Q: What is the target, and where is its site?

A: It is an HTH LytTR-type domain-containing protein from Bacteroidota, possibly just one domain of it. The site spans helices, strands and loops, mixing hydrophobic and charged side chains.

Q: Here is the target sequence: MVSTKKKNQPASTGPNSKIVVKTKRHTHIFKSDDIVRCESDRNYTMIYFSDGKKMLSSKTLKYFDDHLTKSGFLRIHQSHLINPDFMTRFENGKNTGSVTLSDSTSVPVSFRKKTSIREFFELFEMKYTNYE

And the starting binder, a 90-residue minibinder: MLEEIREMMRRPASTAEKKAARRRIIEAYFEEEYGEAARRSEAERERVAFLRGLYIWVVKQALDFAVERGLSAEEFNKEVRVPGRLTLDN

What kind of evidence is there?

A: Every structure and outcome comes from a prediction model, with no binding measured. The starting binder has no reliable pose and serves as the initial running best.

Q: The first step gives the binder methionine in place of Leu86 and valine in place of Thr87. Is it a weaker or stronger partner?

A: Apparently neither, by prediction. With or without these loop substitutions, the binder finds no dependable placement, so the start remains the running best.

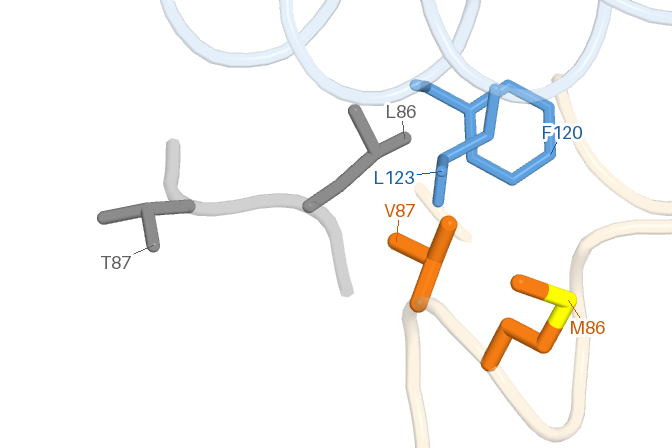
Met86 and Val87 with target Phe120 and Leu123, the old binder overlaid on the new pose; old side chains are gray, new ones orange and target residues blue. Each close-up shows one of several predicted models, with close polar atoms joined by dashes; the text follows the consensus of the predictions, so the two can differ.

Q: How about tryptophan in place of Glu27? Worth it?

A: Probably, yes: a large gain in binding is predicted. A pose emerges, with Trp27 in the binder's second helix lying against target Pro15, Lys70, Ser71 and Gly72. A broad ring can plausibly cover proline and exposed backbone better than a charged glutamate. This becomes the running best.

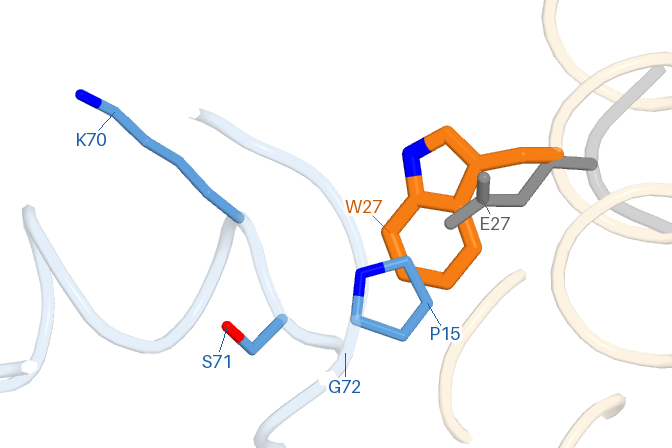
Tryptophan in place of Glu27, with target Pro15, Lys70, Ser71 and Gly72.

Q: Does phenylalanine in place of Leu51 push affinity up or down?

A: Down, in the model. This third-helix position keeps target Phe120 and adds Glu119, but the pose shifts, taking binder Ile56 off target Pro84 and binder Lys60 off target Asp85. The larger ring seems to cost more elsewhere than it gains locally, and is not kept.

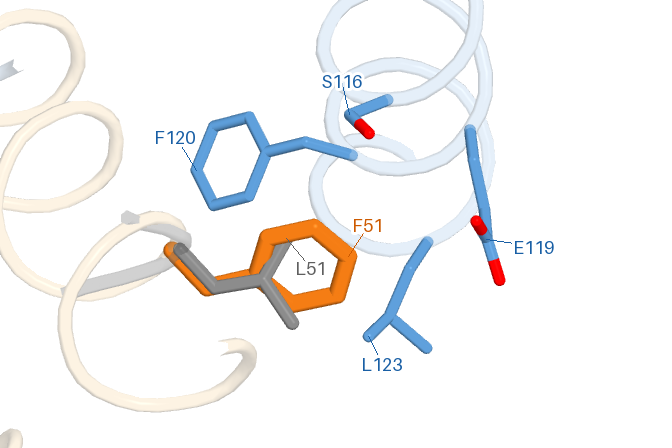
Phenylalanine in place of Leu51, with target Ser116, Glu119, Phe120 and Leu123.

Q: With leucine in place of Phe50, valine in place of Lys60 and tyrosine in place of Arg85, is the binder weaker or stronger?

A: Much weaker, the prediction suggests, with no trustworthy pose. In the running best, Phe50 nestles among target Leu74, Ile76, Lys113, Ser116 and Ile117, Lys60 rests on target Asp85, and Arg85 grazes target Leu123. The substitutions' effects cannot be separated.

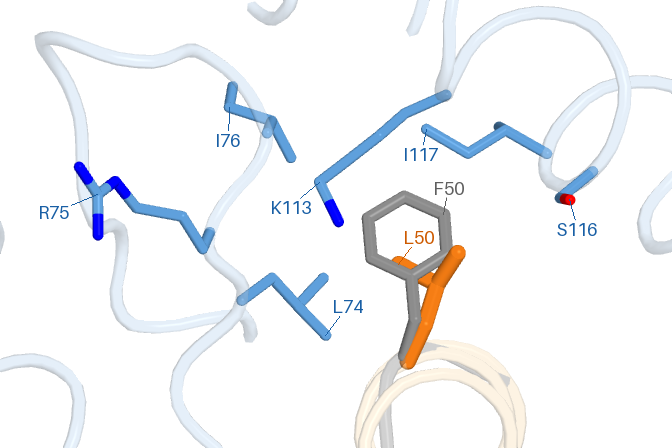
Leucine in place of Phe50, with target Leu74, Ile76, Lys113, Ser116 and Ile117.

Q: Is leucine in place of Phe50 worthwhile alongside glutamine in place of Ala62 and lysine in place of Arg81?

A: Probably not; binding is predicted to fall. Leu50 reaches only target Leu74 and Ile117, suggesting it underfills the ring's space. Gln62 gains a hydrogen bond to target Tyr128, while position 81 still has no lasting contact. Binder Trp27 also loses target Gly72, and binder Ile56 loses target Pro84. The running best stands.

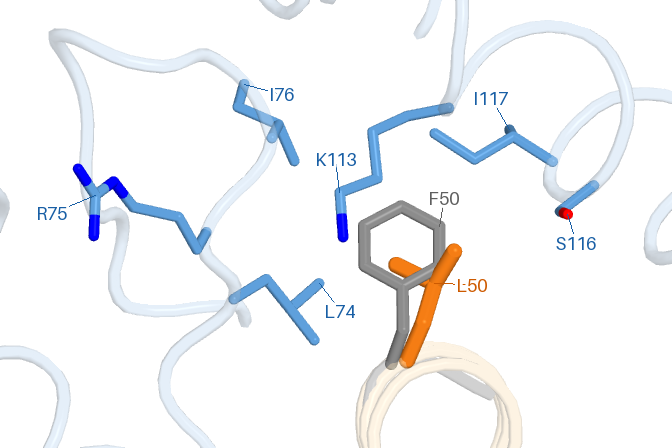
Leucine in place of Phe50, with target Leu74, Arg75, Ile76 and Ile117.

Q: Which way does affinity go with asparagine in place of Lys19, tyrosine in place of Arg23 and asparagine in place of Trp57?

A: Sharply down, by prediction, and the pose becomes uncertain. Lys19 forms salt bridges with target Asp33 and Asp85, Arg23 also pairs with that Asp85, and Trp57 covers target Met87, Phe90 and Phe121. Losing either the positive charges or the large ring could be responsible.

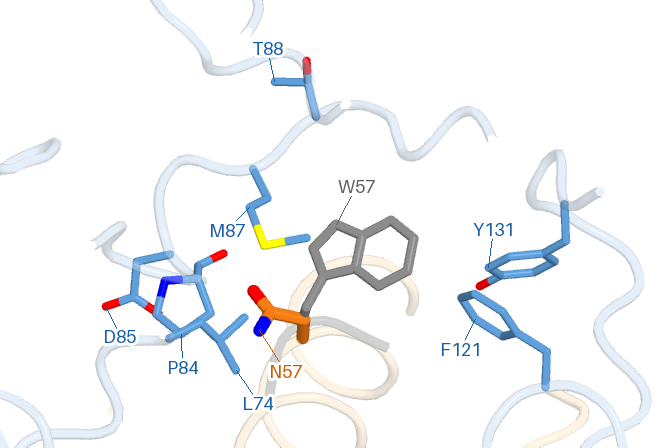
Asparagine in place of Trp57, overlaid on the earlier pose, with target Pro84, Met87 and Phe121.

Q: Do phenylalanine in place of Leu51, glycine in place of Tyr55 and tyrosine in place of Val58 make a weaker or stronger partner?

A: Stronger, it appears from the model, and this is the new running best. Gly55 gives up most of the old tyrosine's contact with target Phe120 and Phe124, while Tyr58 covers both and reaches target Met126. Phe51 meets target Glu119, Phe120 and Leu123. The pose shifts, bringing binder Phe30 onto target Phe124 and binder Ala20 onto target Pro15. Since Phe51 alone scores poorly in the earlier step, its neighbours seem to matter; glycine may make room for the new rings.

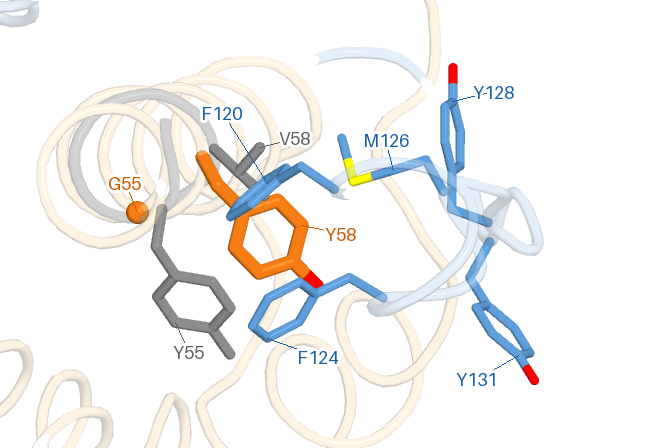
Tyrosine in place of Val58 and glycine in place of Tyr55, with target Phe120, Phe124 and Met126.

Q: What about arginine in place of Phe50 and leucine in place of Phe51? Worth it?

A: Probably not; predicted binding drops steeply, leaving no reliable pose. Arginine would put a charge among the target's Leu74, Ile76 and Ile117, close to its positive Lys113. That looks unfavourable, though removing the ring beside target Phe120 may contribute.

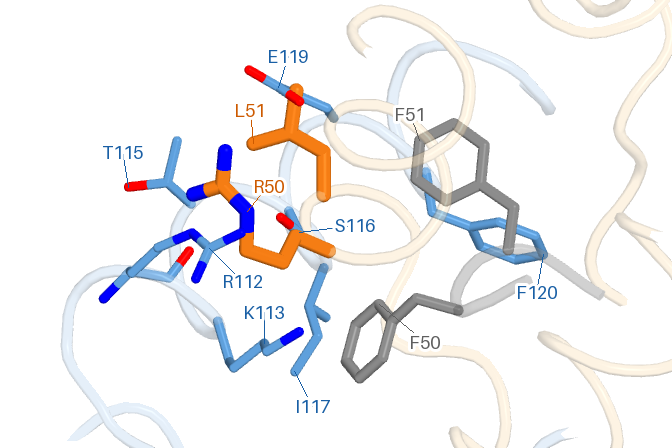
Arginine in place of Phe50 and leucine in place of Phe51, overlaid on the earlier pose, with target Lys113, Ile117 and Phe120.

Q: Do leucine in place of Ala13, arginine in place of Glu33 and tyrosine in place of Leu88 raise or lower affinity?

A: They raise predicted affinity, and all carry forward in the running best. The contacts don't explain why. Positions 13 and 33 have no steady partner before or after, and Tyr88 only brushes target Arg89, whereas leucine sits against target Phe90 and Phe121.

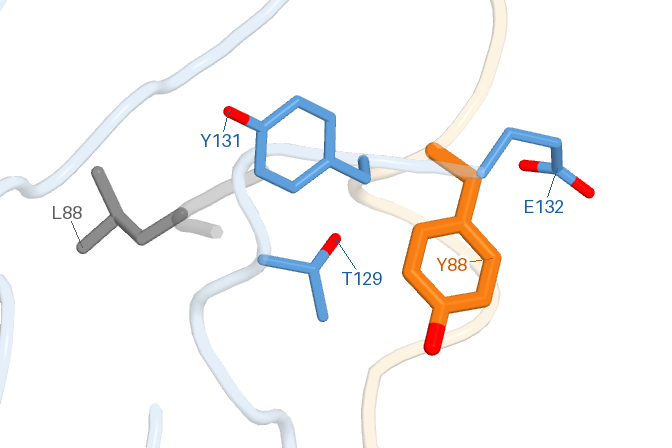
Tyrosine in place of Leu88, the old binder overlaid on the new pose, with target Thr129, Tyr131 and Glu132.

Q: Is a variant with leucine in place of Lys19, asparagine in place of Phe30 and glutamine in place of Tyr34 weaker or stronger?

A: Far weaker, as modelled, with no settled placement. It gives up Lys19's salt bridges and Phe30's packing against target Phe120 and Phe124, both plausible causes. Tyr34 has only a glancing contact with target Leu123 to lose.

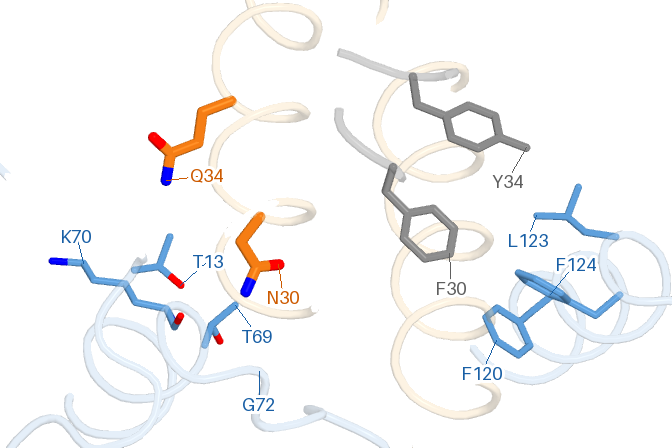
Asparagine in place of Phe30 and glutamine in place of Tyr34, overlaid on the earlier pose, with target Phe120, Leu123 and Phe124.

Q: Would glutamate in place of Lys19, tyrosine in place of Arg23 and alanine in place of Leu54 be worth having?

A: Probably not; a large loss of binding is expected, and the pose is unresolved. Glutamate would face the target's like-charged Asp33 and Asp85, and tyrosine cannot keep Arg23's salt bridge. Alanine probably leaves a cavity where Leu54 meets target Leu74, Phe90, Ile117 and Phe120.

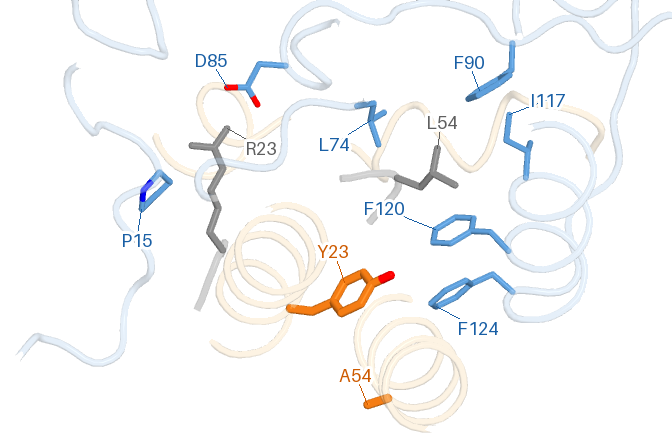
Tyrosine in place of Arg23 and alanine in place of Leu54, overlaid on the earlier pose, with target Leu74, Asp85, Phe90 and Phe120.

Q: Do valine in place of Ala20 and glutamine in place of Asn90 move affinity up or down?

A: Neither direction, it seems from the prediction. Valine touches target Pro15 just as alanine does, and binder position 90 remains without a steady partner. A salt bridge from binder Arg81 to target Glu125 disappears at little apparent cost. The running best is unchanged.

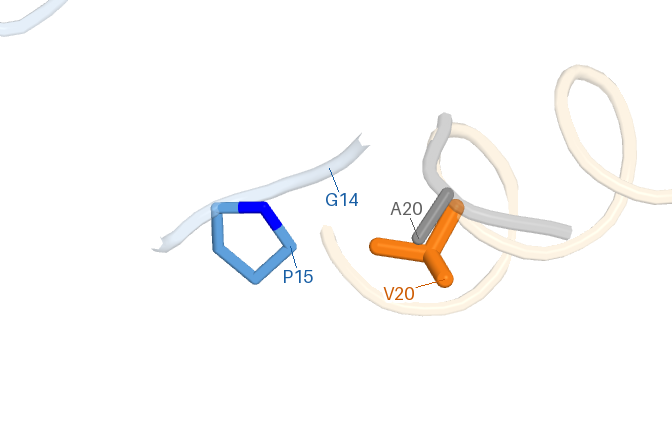
Valine in place of Ala20, with target Gly14 and Pro15.

Q: With arginine in place of Trp57 and alanine in place of Asn90, is the partner weaker or stronger?

A: Much weaker, the model suggests, and no longer reliably docked. Asn90 has no lasting contact, so suspicion falls on losing Trp57, which lies against target Met87, Phe90, Phe121 and Met126. That greasy patch seems ill suited to arginine, as to asparagine earlier.

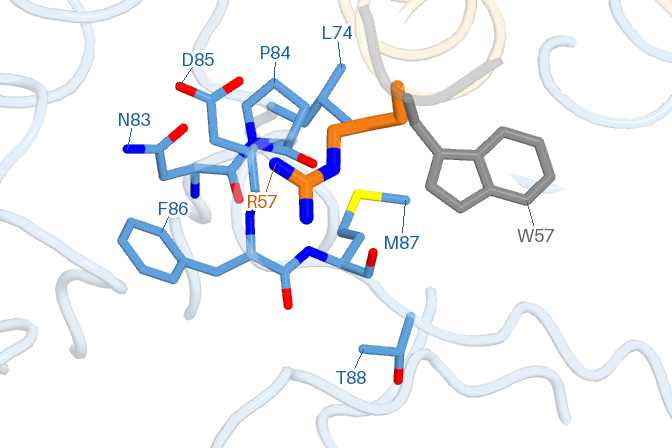
Arginine in place of Trp57, overlaid on the earlier pose, with target Leu74, Pro84 and Met87.

Q: Consider asparagine in place of Arg23 and phenylalanine in place of Ala49. Worth it?

A: Probably, yes. A gain in binding is predicted, making this the running best. Phe49 presses against target Thr69, which alanine hardly reaches. Asn23 only skims target Pro15 and Ser71 and gives up the salt bridge to target Asp85, but binder Arg22 takes that over. The binder's tail also engages, with Thr87 on target Thr129 and Asp89 on target Tyr128, while binder Lys19 loses target Asp33. Neither substitution can take sole credit.

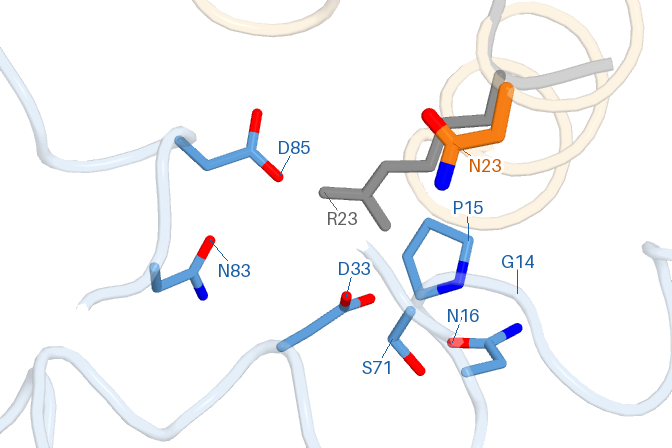
Asparagine in place of Arg23, with target Pro15, Ser71 and Asp85.

Q: Does affinity go up or down with asparagine in place of Arg22, histidine in place of Tyr34 and valine in place of Leu86?

A: Far down, as computed, with no convincing pose. Asparagine removes Arg22's salt bridge to target Asp85. Leu86 leans on target Met126 and forms a backbone hydrogen bond with target Lys127, an arrangement the shorter valine might disturb. Tyr34 is only marginally involved.

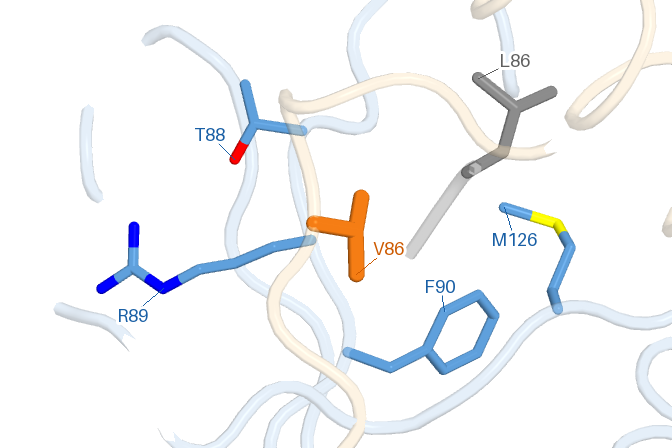
Valine in place of Leu86, overlaid on the earlier pose, with target Arg89, Phe90 and Met126.

Q: Do valine in place of Ala20, glycine in place of Arg24 and tryptophan in place of Phe30 weaken or strengthen the binder?

A: They weaken predicted binding greatly, and the placement becomes doubtful. Val20 is tolerated in an earlier step. Tryptophan may be too bulky where Phe30 meets target Phe124, or glycine may loosen the second helix, although Arg24 has no steady target contact.

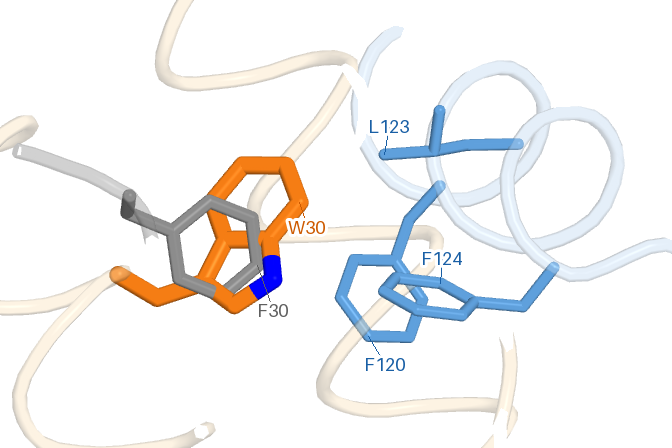
Tryptophan in place of Phe30, overlaid on the earlier pose, with target Phe120, Leu123 and Phe124.

Q: Is glycine in place of Arg24 worthwhile with tyrosine in place of Phe30?

A: Probably not; binding is predicted to fall heavily, again without a dependable pose. Tyrosine adds only a hydroxyl to the ring beside target Phe124. Either that spot is very selective or the glycine, shared with the previous step, is the problem.

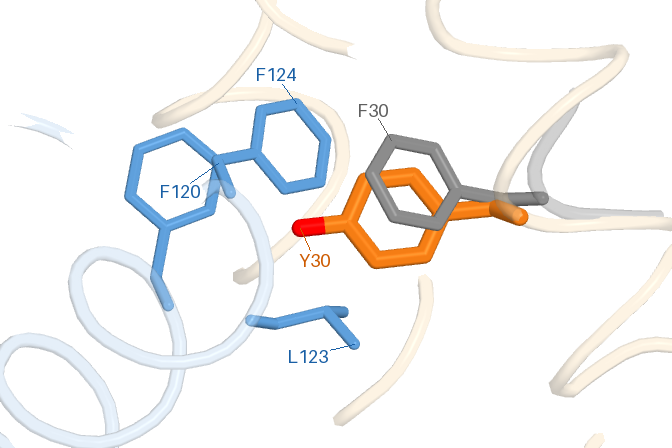
Tyrosine in place of Phe30, with target Phe120, Leu123 and Phe124.

Q: Where does affinity head with tyrosine in place of Met1, lysine in place of Arg24 and valine in place of Ile56?

A: Steeply down, in the model, with the pose uncertain. Met1 touches target Phe124 and Ile56 touches target Pro84, so either fit may suffer. The contacts don't account for so large a loss from mostly mild changes.

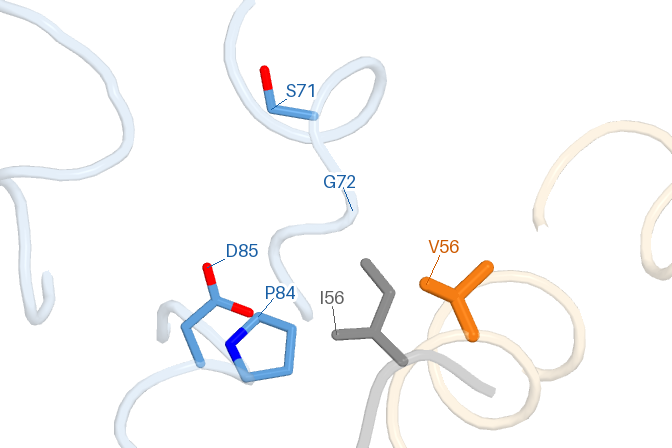
Valine in place of Ile56, with target Gly72, Pro84 and Asp85.

Q: Is the binder weaker or stronger with arginine in place of Lys19, tryptophan in place of Ile56 and threonine in place of Asp89?

A: Much weaker, by prediction, with no secure pose. Arginine preserves the charge facing target Asp85 but changes its shape, and tryptophan may crowd target Pro84. Threonine may upset Asp89's packing on target Tyr128 and hydrogen bond to the backbone of target Thr129.

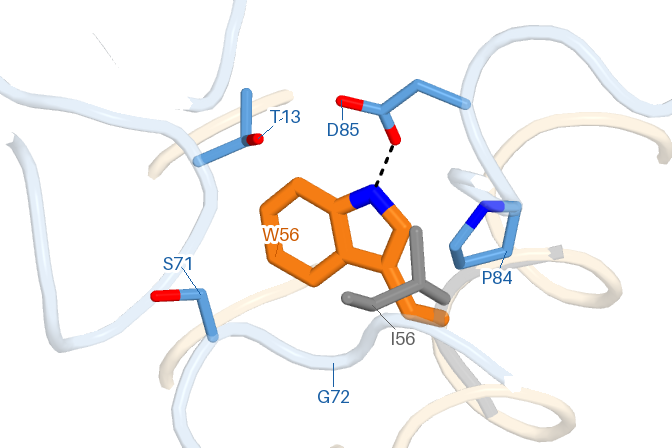
Tryptophan in place of Ile56, with target Ser71, Gly72, Pro84 and Asp85.

Q: Which design is best overall?

A: The one from the step introducing Asn23 and Phe49, which also carries Leu13, Trp27, Arg33, Phe51, Gly55, Tyr58 and Tyr88. It has a confidently modelled interface and far better predicted binding than the start.

Its sequence is: MLEEIREMMRRPLSTAEKKAARNRIIWAYFEERYGEAARRSEAERERVFFFRGLGIWYVKQALDFAVERGLSAEEFNKEVRVPGRLTYDN

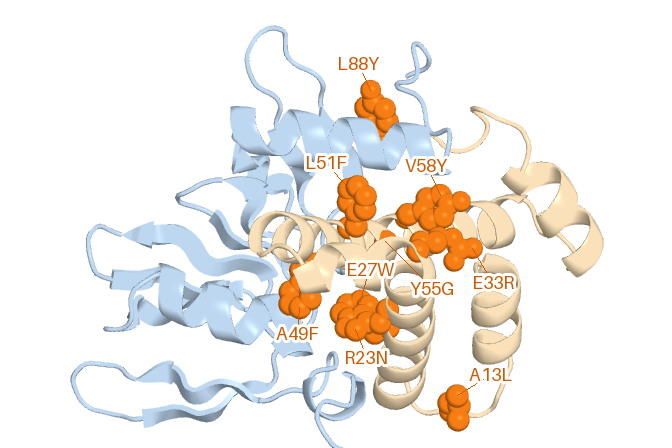
The final complex, with the target pale blue, the binder pale orange and side chains that differ from the start as orange spheres.

Q: What does this target want from a binder?

A: The predictions favour a hydrophobic third helix: an aromatic at binder position 50 against target Leu74, Ile76 and Ile117, leucine at 54, and tryptophan at 57 over target Met87, Phe90 and Phe121. Phe51 and Tyr58, accompanied by Gly55, cover target Phe120, while Phe49 meets target Thr69 and Ile56 meets target Pro84.

On the second helix, they favour tryptophan at 27 against target Ser71 and Gly72, the only gain traced to a single substitution. Phe30 sits beside target Phe124, and positive side chains at 19 and 22 face target Asp85. In the best design, the binder's tail adds backbone hydrogen bonds along target Glu125 to Thr129, with Tyr88 now packed against target Phe90, Phe121 and Met126.

The predictions argue against smaller or charged residues at binder positions 50, 54 and 57, against stripping positive charge from around target Asp85, and against Phe51 without its accompanying changes. Glycine at 24 and replacements at 30 or 56 also look risky, though most of these warnings rest on substitutions made in groups.